User: The target is a HicB-family antitoxin from Actinomycetes, possibly a single domain of it.

Target sequence: MSTFSAVATREGKWWVVDVEGVGTTQGRTTAEAQEMAEDLVAAMKEIEPDKIVLDISFRLPADLVVVYEDARDKQRKAEEAQRTASAASRTLVRRVLAAGLSKRDAARVLGLSPQRISQLTAEPG

Starting binder: SESEELMKRIERLLEEQKKKGNKEWVEFLEAELNYLKVIEETGEPDEEKAVKQVRMQINALEWLLSQ

Predicted starting complex, target first:
Amino acid sequence: MSTFSAVATREGKWWVVDVEGVGTTQGRTTAEAQEMAEDLVAAMKEIEPDKIVLDISFRLPADLVVVYEDARDKQRKAEEAQRTASAASRTLVRRVLAAGLSKRDAARVLGLSPQRISQLTAEPG
Amino acid sequence: SESEELMKRIERLLEEQKKKGNKEWVEFLEAELNYLKVIEETGEPDEEKAVKQVRMQINALEWLLSQ
Repeated sequence: MSTFSAVATREGKWWVVDVEGVGTTQGRTTAEAQEMAEDLVAAMKEIEPDKIVLDISFRLPADLVVVYEDARDKQRKAEEAQRTASAASRTLVRRVLAAGLSKRDAARVLGLSPQRISQLTAEPG
Repeated sequence: SESEELMKRIERLLEEQKKKGNKEWVEFLEAELNYLKVIEETGEPDEEKAVKQVRMQINALEWLLSQ
């Protein structure tokens, strides 16, 4: 069994189905869209139709806005957490250098670039 | 998992530094712990690299504390 994922969006009188890694097709009803997407996968991947598992998420325009905003919020949260952790590493960098490591050794040991080490040591904390 | 094990290390260190009143290490450890939690929640594309980097920094902290 081969599993595929797809998202179908309503565009005018059509459901437009984007099958991840395979391609795009369409149908007028959810049932037709499902059938067309399964046929597309079978043709494009040369897989027997009864060996295909296709998970289609049917989305209205309002649902798409919510999904997009959620993804954007997750990305923003991850970027903020990264920035905070990077800034908090300044104490660690200063202490490692004070313990006698060169900037090059500190970069290697801490998994930071030499440029980042210089930035962290140049900015007052 | 490696991330969960690392988080437990950080939590233990955080508790120890709070008892000692080492506010700068507490701030660092809280930021690193939050970063790992957010990466796990959001499915950051390069999670393995981020976990490795945090581990390297925690190893260095433990080395400094052992001095």

Advisor: All structures and binding changes here are computed by a model, not measured.

User: What do E32V and A60F do? The binder's E32 grazes target A85 and S89, and its A60 just reaches target L92, V96, V109 and L110.

Advisor: The pair is predicted to weaken binding. V32 only brushes target A85, while F60 presses against all the residues alanine skimmed. Elsewhere, binder E41 loses its salt bridge to target K77, binder Q57 its hydrogen bond to target S89, and binder W63 its contact with target A99. The ring may wedge the surfaces apart, though E32V could contribute. The starting binder remains the working design.

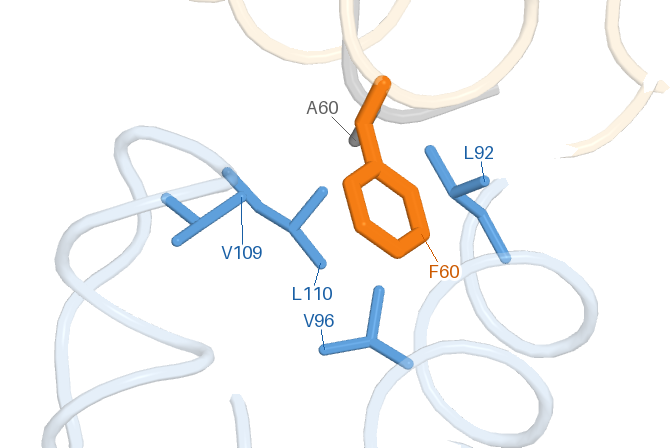
A60F beside target L92, V96, V109 and L110, with the old side chain gray, the new one orange and target residues blue. Dashes in these pictures mark polar contacts in a single prediction; the text follows the consensus of the predictions, so the two can differ.

User: What about W25L with Q57I? Binder W25 lies against target T91, L92 and R95. Binder Q57 touches target L92 and L110, and hydrogen-bonds to S89 and the L110 backbone.

Advisor: Computed binding drops sharply, and the model cannot place this design reliably. Leucine offers much less surface than tryptophan, and isoleucine cannot make glutamine's hydrogen bonds, so either substitution might be responsible.

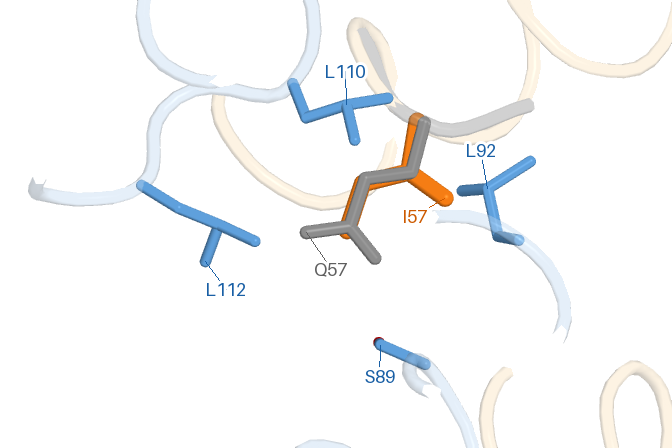
Q57I laid onto the earlier pose, with target S89, L92, L110 and L112.

User: And F28Y with A31R? In the binder's second helix, F28 rests on target A88, S89 and L92, and A31 on target T84.

Advisor: These are predicted to be very harmful. Y28 keeps target A88 and L92 but loses S89, and R31 touches T84 and A88. Binder E24 gains a salt bridge to target R95, while binder E41 loses its own to K77. An added hydroxyl and a long, charged side chain may fit poorly against this close, largely nonpolar stretch of helix.

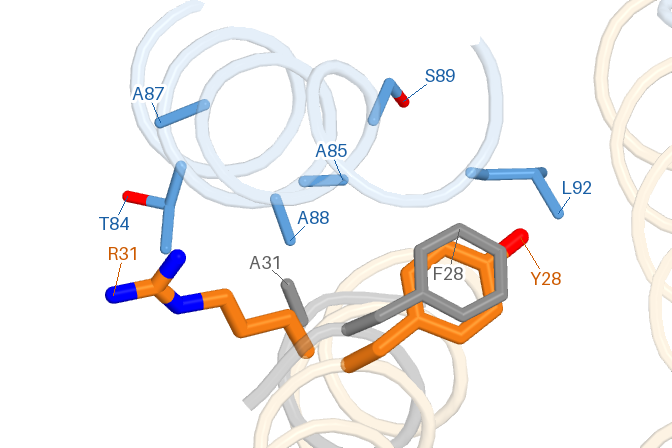
F28Y and A31R with target T84, A85, A87, A88, S89 and L92.

User: Suppose those positions become F28Q and A31L, along with V38I. Binder V38 sits against target K77, A78 and A81.

Advisor: Binding is predicted to weaken greatly, and no dependable arrangement emerges. Removing the aromatic ring while enlarging side chains that face the target helix could spoil the fit, but the effects cannot be separated.

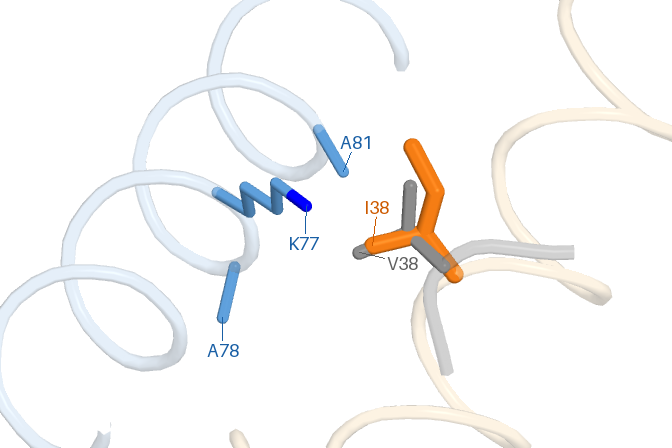
V38I with target K77, A78 and A81.

User: How do E24Q and L64K fare? Binder E24 touches target T91, and binder L64, in the third helix, meets target R95 and V96.

Advisor: They are predicted to be strongly deleterious, leaving the binder's position uncertain. Lysine would bring a positive charge near the target's R95 and nonpolar V96, a plausible cost, although E24Q also removes a negative charge from that neighborhood.

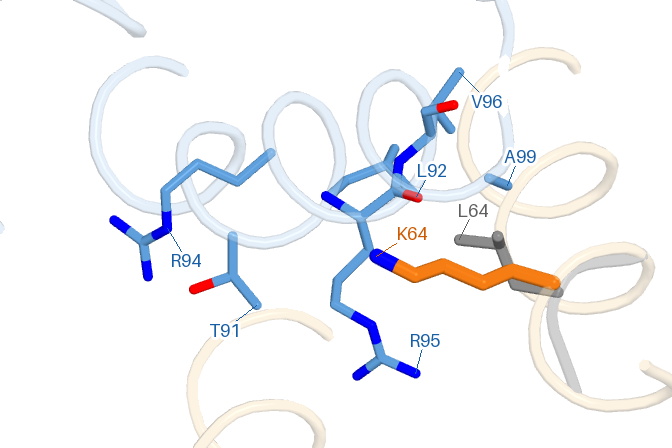
L64K laid onto the earlier pose, with target T91, L92, R94, R95, V96 and A99.

User: What about W25V, W63I and L64D? Binder W63 covers target A99 and L101, while W25 and L64 both touch target R95 and its helix.

Advisor: Computed binding falls steeply, with no trustworthy complex to inspect. Shrinking both tryptophans and charging the leucine's position probably strips away too much hydrophobic surface, even though aspartate might attract the target's arginine.

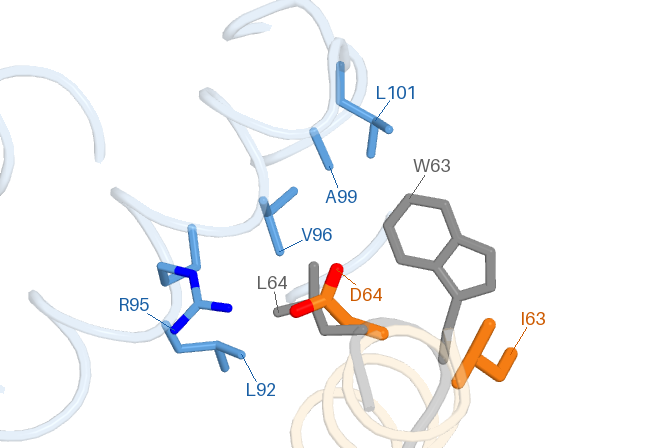
L64D and W63I laid onto the earlier pose, with target L92, R95, V96, A99 and L101.

User: And P45E with Q57F? Binder P45 has no lasting contact with the target, and Q57 has its hydrogen bonds to target S89 and L110.

Advisor: This pair is predicted to strengthen binding, and the result becomes the working design. E45 stays off the target, while F57 nestles against target S89, L92, L110 and L112. Binder Q53 shifts its hydrogen bond from the target's G111 backbone to that of L110, and the salt bridge from binder E41 to target K77 disappears. Burying a ring among leucines probably outweighs the lost polar contacts, though replacing proline could also help the binder's third helix.

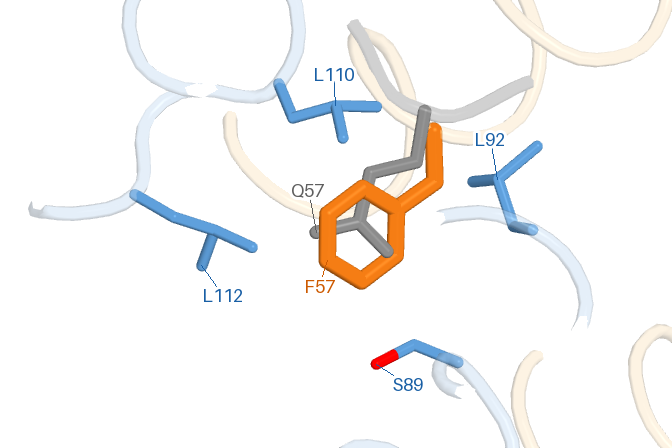
Q57F with target S89, L92, L110 and L112.

User: What do I39V and T42V do? Binder I39 skims target A78, and binder T42 leans on target K74.

Advisor: They are predicted to be neutral, and neither is carried forward. V42 still touches target K74, while V39 and binder E44 both lose touch with target A78. Valine is close to threonine in shape, and the contact at 39 is marginal to begin with, which may explain the tolerance.

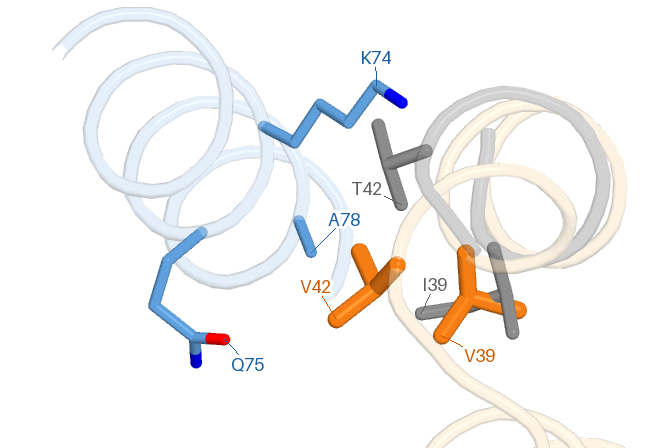
T42V and I39V with target K74, Q75 and A78.

User: How about E44F with Q53R? Binder E44 contacts target Q75 and A78, and binder Q53 hydrogen-bonds to the target's L110 backbone.

Advisor: Computed binding goes down. F44 lies along target A71, K74 and Q75, and R53 only grazes L110 and L112. Binder E41 regains its salt bridge to target K77, but the backbone hydrogen bond is gone. That loss may matter, as may putting a ring on a fairly polar surface.

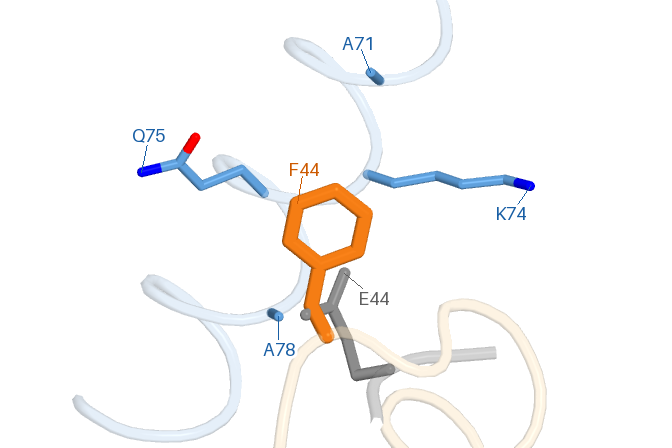
E44F with target A71, K74, Q75 and A78.

User: What if I39V, at the position skimming target A78, comes with E27K? Binder E27 makes no consistent target contact.

Advisor: That combination is predicted to be very harmful. Neither new residue holds a contact, and binder E24 leaves target T91, which hardly explains so large a drop. Since I39V is tolerated alongside T42V, suspicion falls on E27K. The charge reversal might be unfavorable near an arginine-rich target helix.

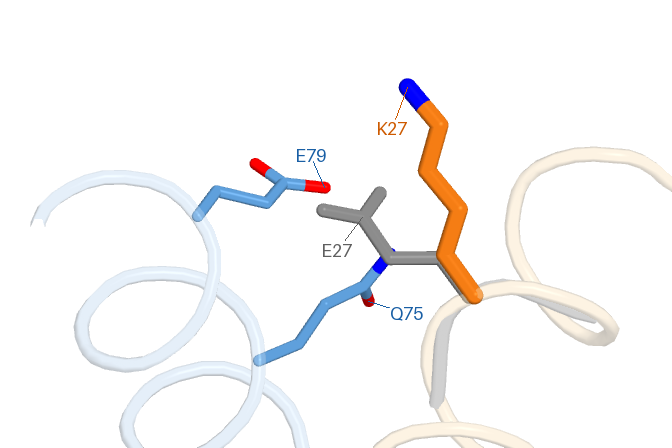
E27K with target Q75 and E79, the old binder laid onto the new pose.

User: And E24L, E27K and I39A? Of the old residues, E24 touches target T91, E27 is clear of the target, and I39 brushes target A78.

Advisor: Binding is predicted to weaken severely, and the model finds no convincing placement. The design loses acidic side chains and gains a basic one, which fits the concern about charge without establishing it.

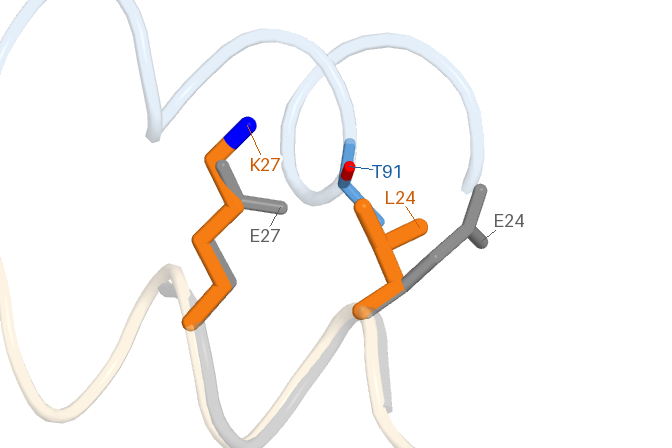
E24L and E27K laid onto the earlier pose, with target T91.

User: What about V38I with A60H? Binder V38 now meets target K77 and A81, and binder A60 lightly touches target L92, V96 and L110.

Advisor: The pair is predicted to be strongly deleterious, and how it would dock is unclear. Histidine would put a bulky polar ring into a tight hydrophobic spot. With the earlier A60F design, this suggests that 60 should stay small, although V38I also appears in another heavy predicted loss.

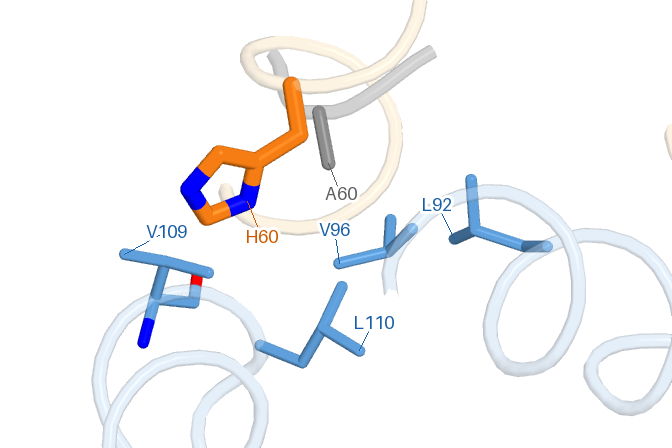
A60H laid onto the earlier pose, with target L92, V96, V109 and L110.

User: How do E32I and T42W compare? Binder E32 still grazes target A85 and S89, and T42 contacts target K74.

Advisor: Computed binding goes far down. I32 just reaches target A85, W42 rests on K74, and binder E44 loses target A78. These modest changes do not account for the size of the drop. Tryptophan may be too bulky here, or a branched nonpolar residue may suit 32 poorly, as the E32V design also hints.

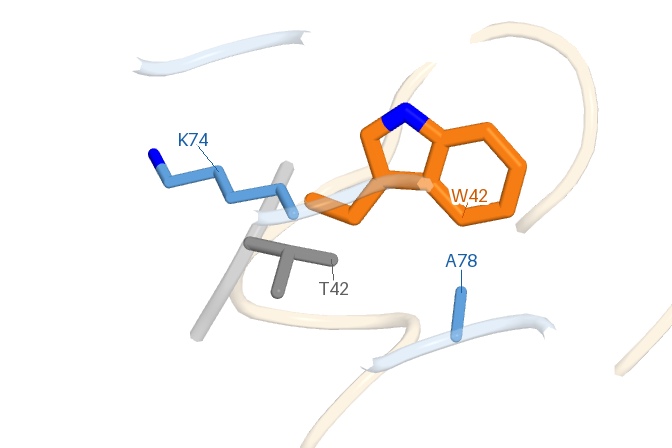
T42W with target K74 and A78.

User: What about N22D, E32Q and V38H? Binder N22 is in a loop with no regular target contact, E32 skims target A85 and S89, and V38 meets target K77 and A81.

Advisor: Together they are predicted to be beneficial, giving a new working design. D22 forms a salt bridge with target R95. Q32 settles against target A85 and hydrogen-bonds to its backbone, and H38 touches target K77, A78 and A81. Binder A31 also reaches target A85, while binder E24 and E44 let go of target T91 and A78, respectively. The new polar contacts plausibly drive the gain, since glutamine can donate a hydrogen bond where glutamate cannot, but no substitution is isolated.

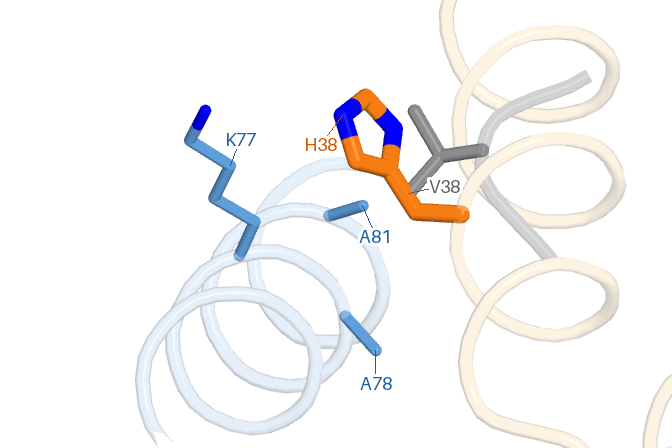
V38H with target K77, A78 and A81.

User: And T42V with M56K? Binder T42 lies against target K74, and binder M56 against target L110 and G111.

Advisor: Computed binding goes up, so both join the working design. V42 now touches target Q75, and K56 keeps L110 but loses G111. Lysine's carbon chain may preserve the nonpolar contact while its charged tip faces water. The contacts do not clearly explain the gain, and T42V's earlier neutral showing with I39V only hints that M56K matters more.

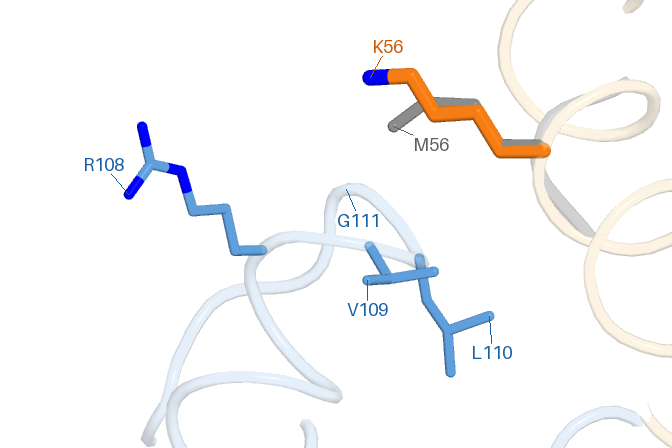
M56K with target R108, V109, L110 and G111.

User: What happens with H38V and D46E? Binder H38 contacts target K77, A78 and A81, while binder D46 has no stable target contact.

Advisor: They are predicted to be harmless but no better, so the working design keeps H38 and D46. V38 touches the same residues as histidine, and E46 stays clear of the target. This suggests that the earlier gain owes more to D22 or Q32 than to H38.

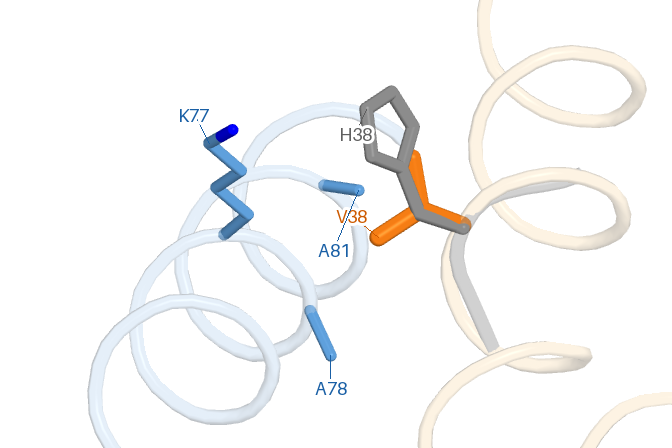
H38V with target K77, A78 and A81, the old binder laid onto the new pose.

User: How about Q32A, L61V and L64F? Binder Q32 hydrogen-bonds to the target's A85 backbone, L61 brushes target L92, and L64 sits on target R95 and V96.

Advisor: These are predicted to weaken binding greatly. A32 loses contact with the target, V61 still grazes L92, and F64 touches R95 and A99 but no longer V96. Binder W63 picks up target V96, while binder F57 loses target S89. The missing hydrogen bond and rearranged hydrophobic packing are both plausible causes.

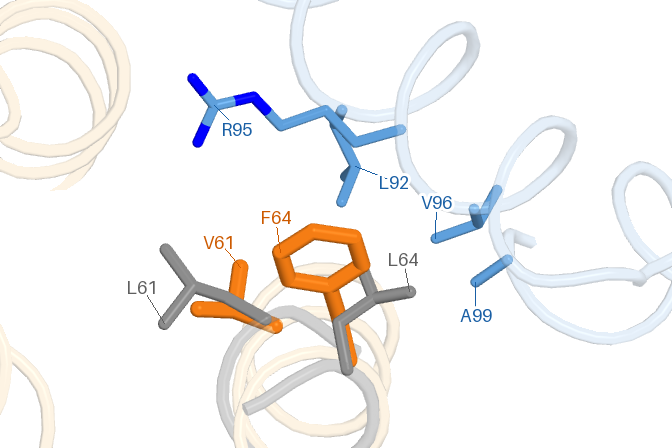
L64F and L61V with target L92, R95, V96 and A99.

User: And A31W with L64E? Binder A31 fits against target T84 and A85, and L64 against target R95 and V96.

Advisor: The pair is predicted to be highly deleterious, and the modelled complex is unreliable. Tryptophan probably needs more room than alanine's place offers, and glutamate would put a charge against the target's valine.

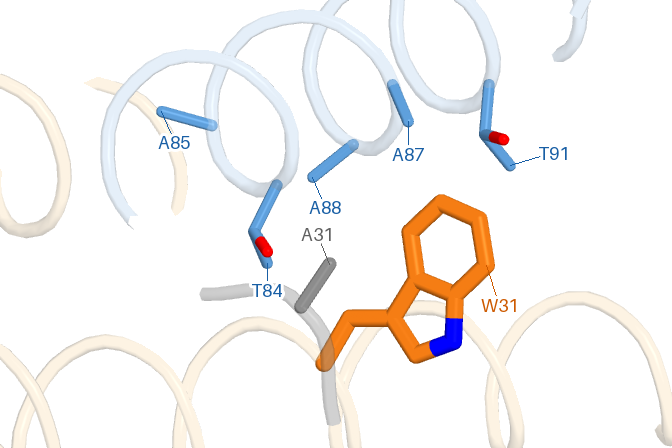
A31W with target T84, A85, A87, A88 and T91.

User: Which design is best overall?

Advisor: It is the working design carrying N22D, E32Q, V38H, T42V, P45E, M56K and Q57F. It is predicted to bind far better than the start, with a confidently modelled interface.

Its sequence: SESEELMKRIERLLEEQKKKGDKEWVEFLEAQLNYLKHIEEVGEEDEEKAVKQVRKFINALEWLLSQ

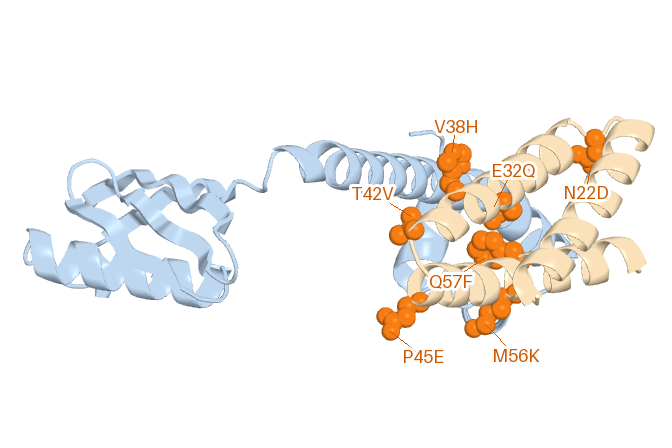
The whole final complex, with the target pale blue, the binder pale orange and side chains that differ from the start as orange spheres.

User: What does this target want from a binder?

Advisor: The predictions favor hydrophobic coverage of the target's patch around L92, V96, L101 and L110. On the binder, that means aromatics at W25, F28, F57 and W63, leucine at 64, and small residues at 31 and 60. Binder Y35, never varied, covers target A81, Q82 and A85.

Around that core, they favor acidic D22 and E24, which both pair with target R95 in the final model, and glutamines at 32 and 53 that hydrogen-bond to the target's backbone at A85 and L110. Binder position 38 accepts histidine or valine, 42 accepts valine or threonine, and lysine suits 56.

Because the substitutions come in groups, these preferences are inferences. The predictions argue against enlarging 31 or 60, shrinking the tryptophans, replacing F28, putting a charge or a ring at 64, and making 27 positive.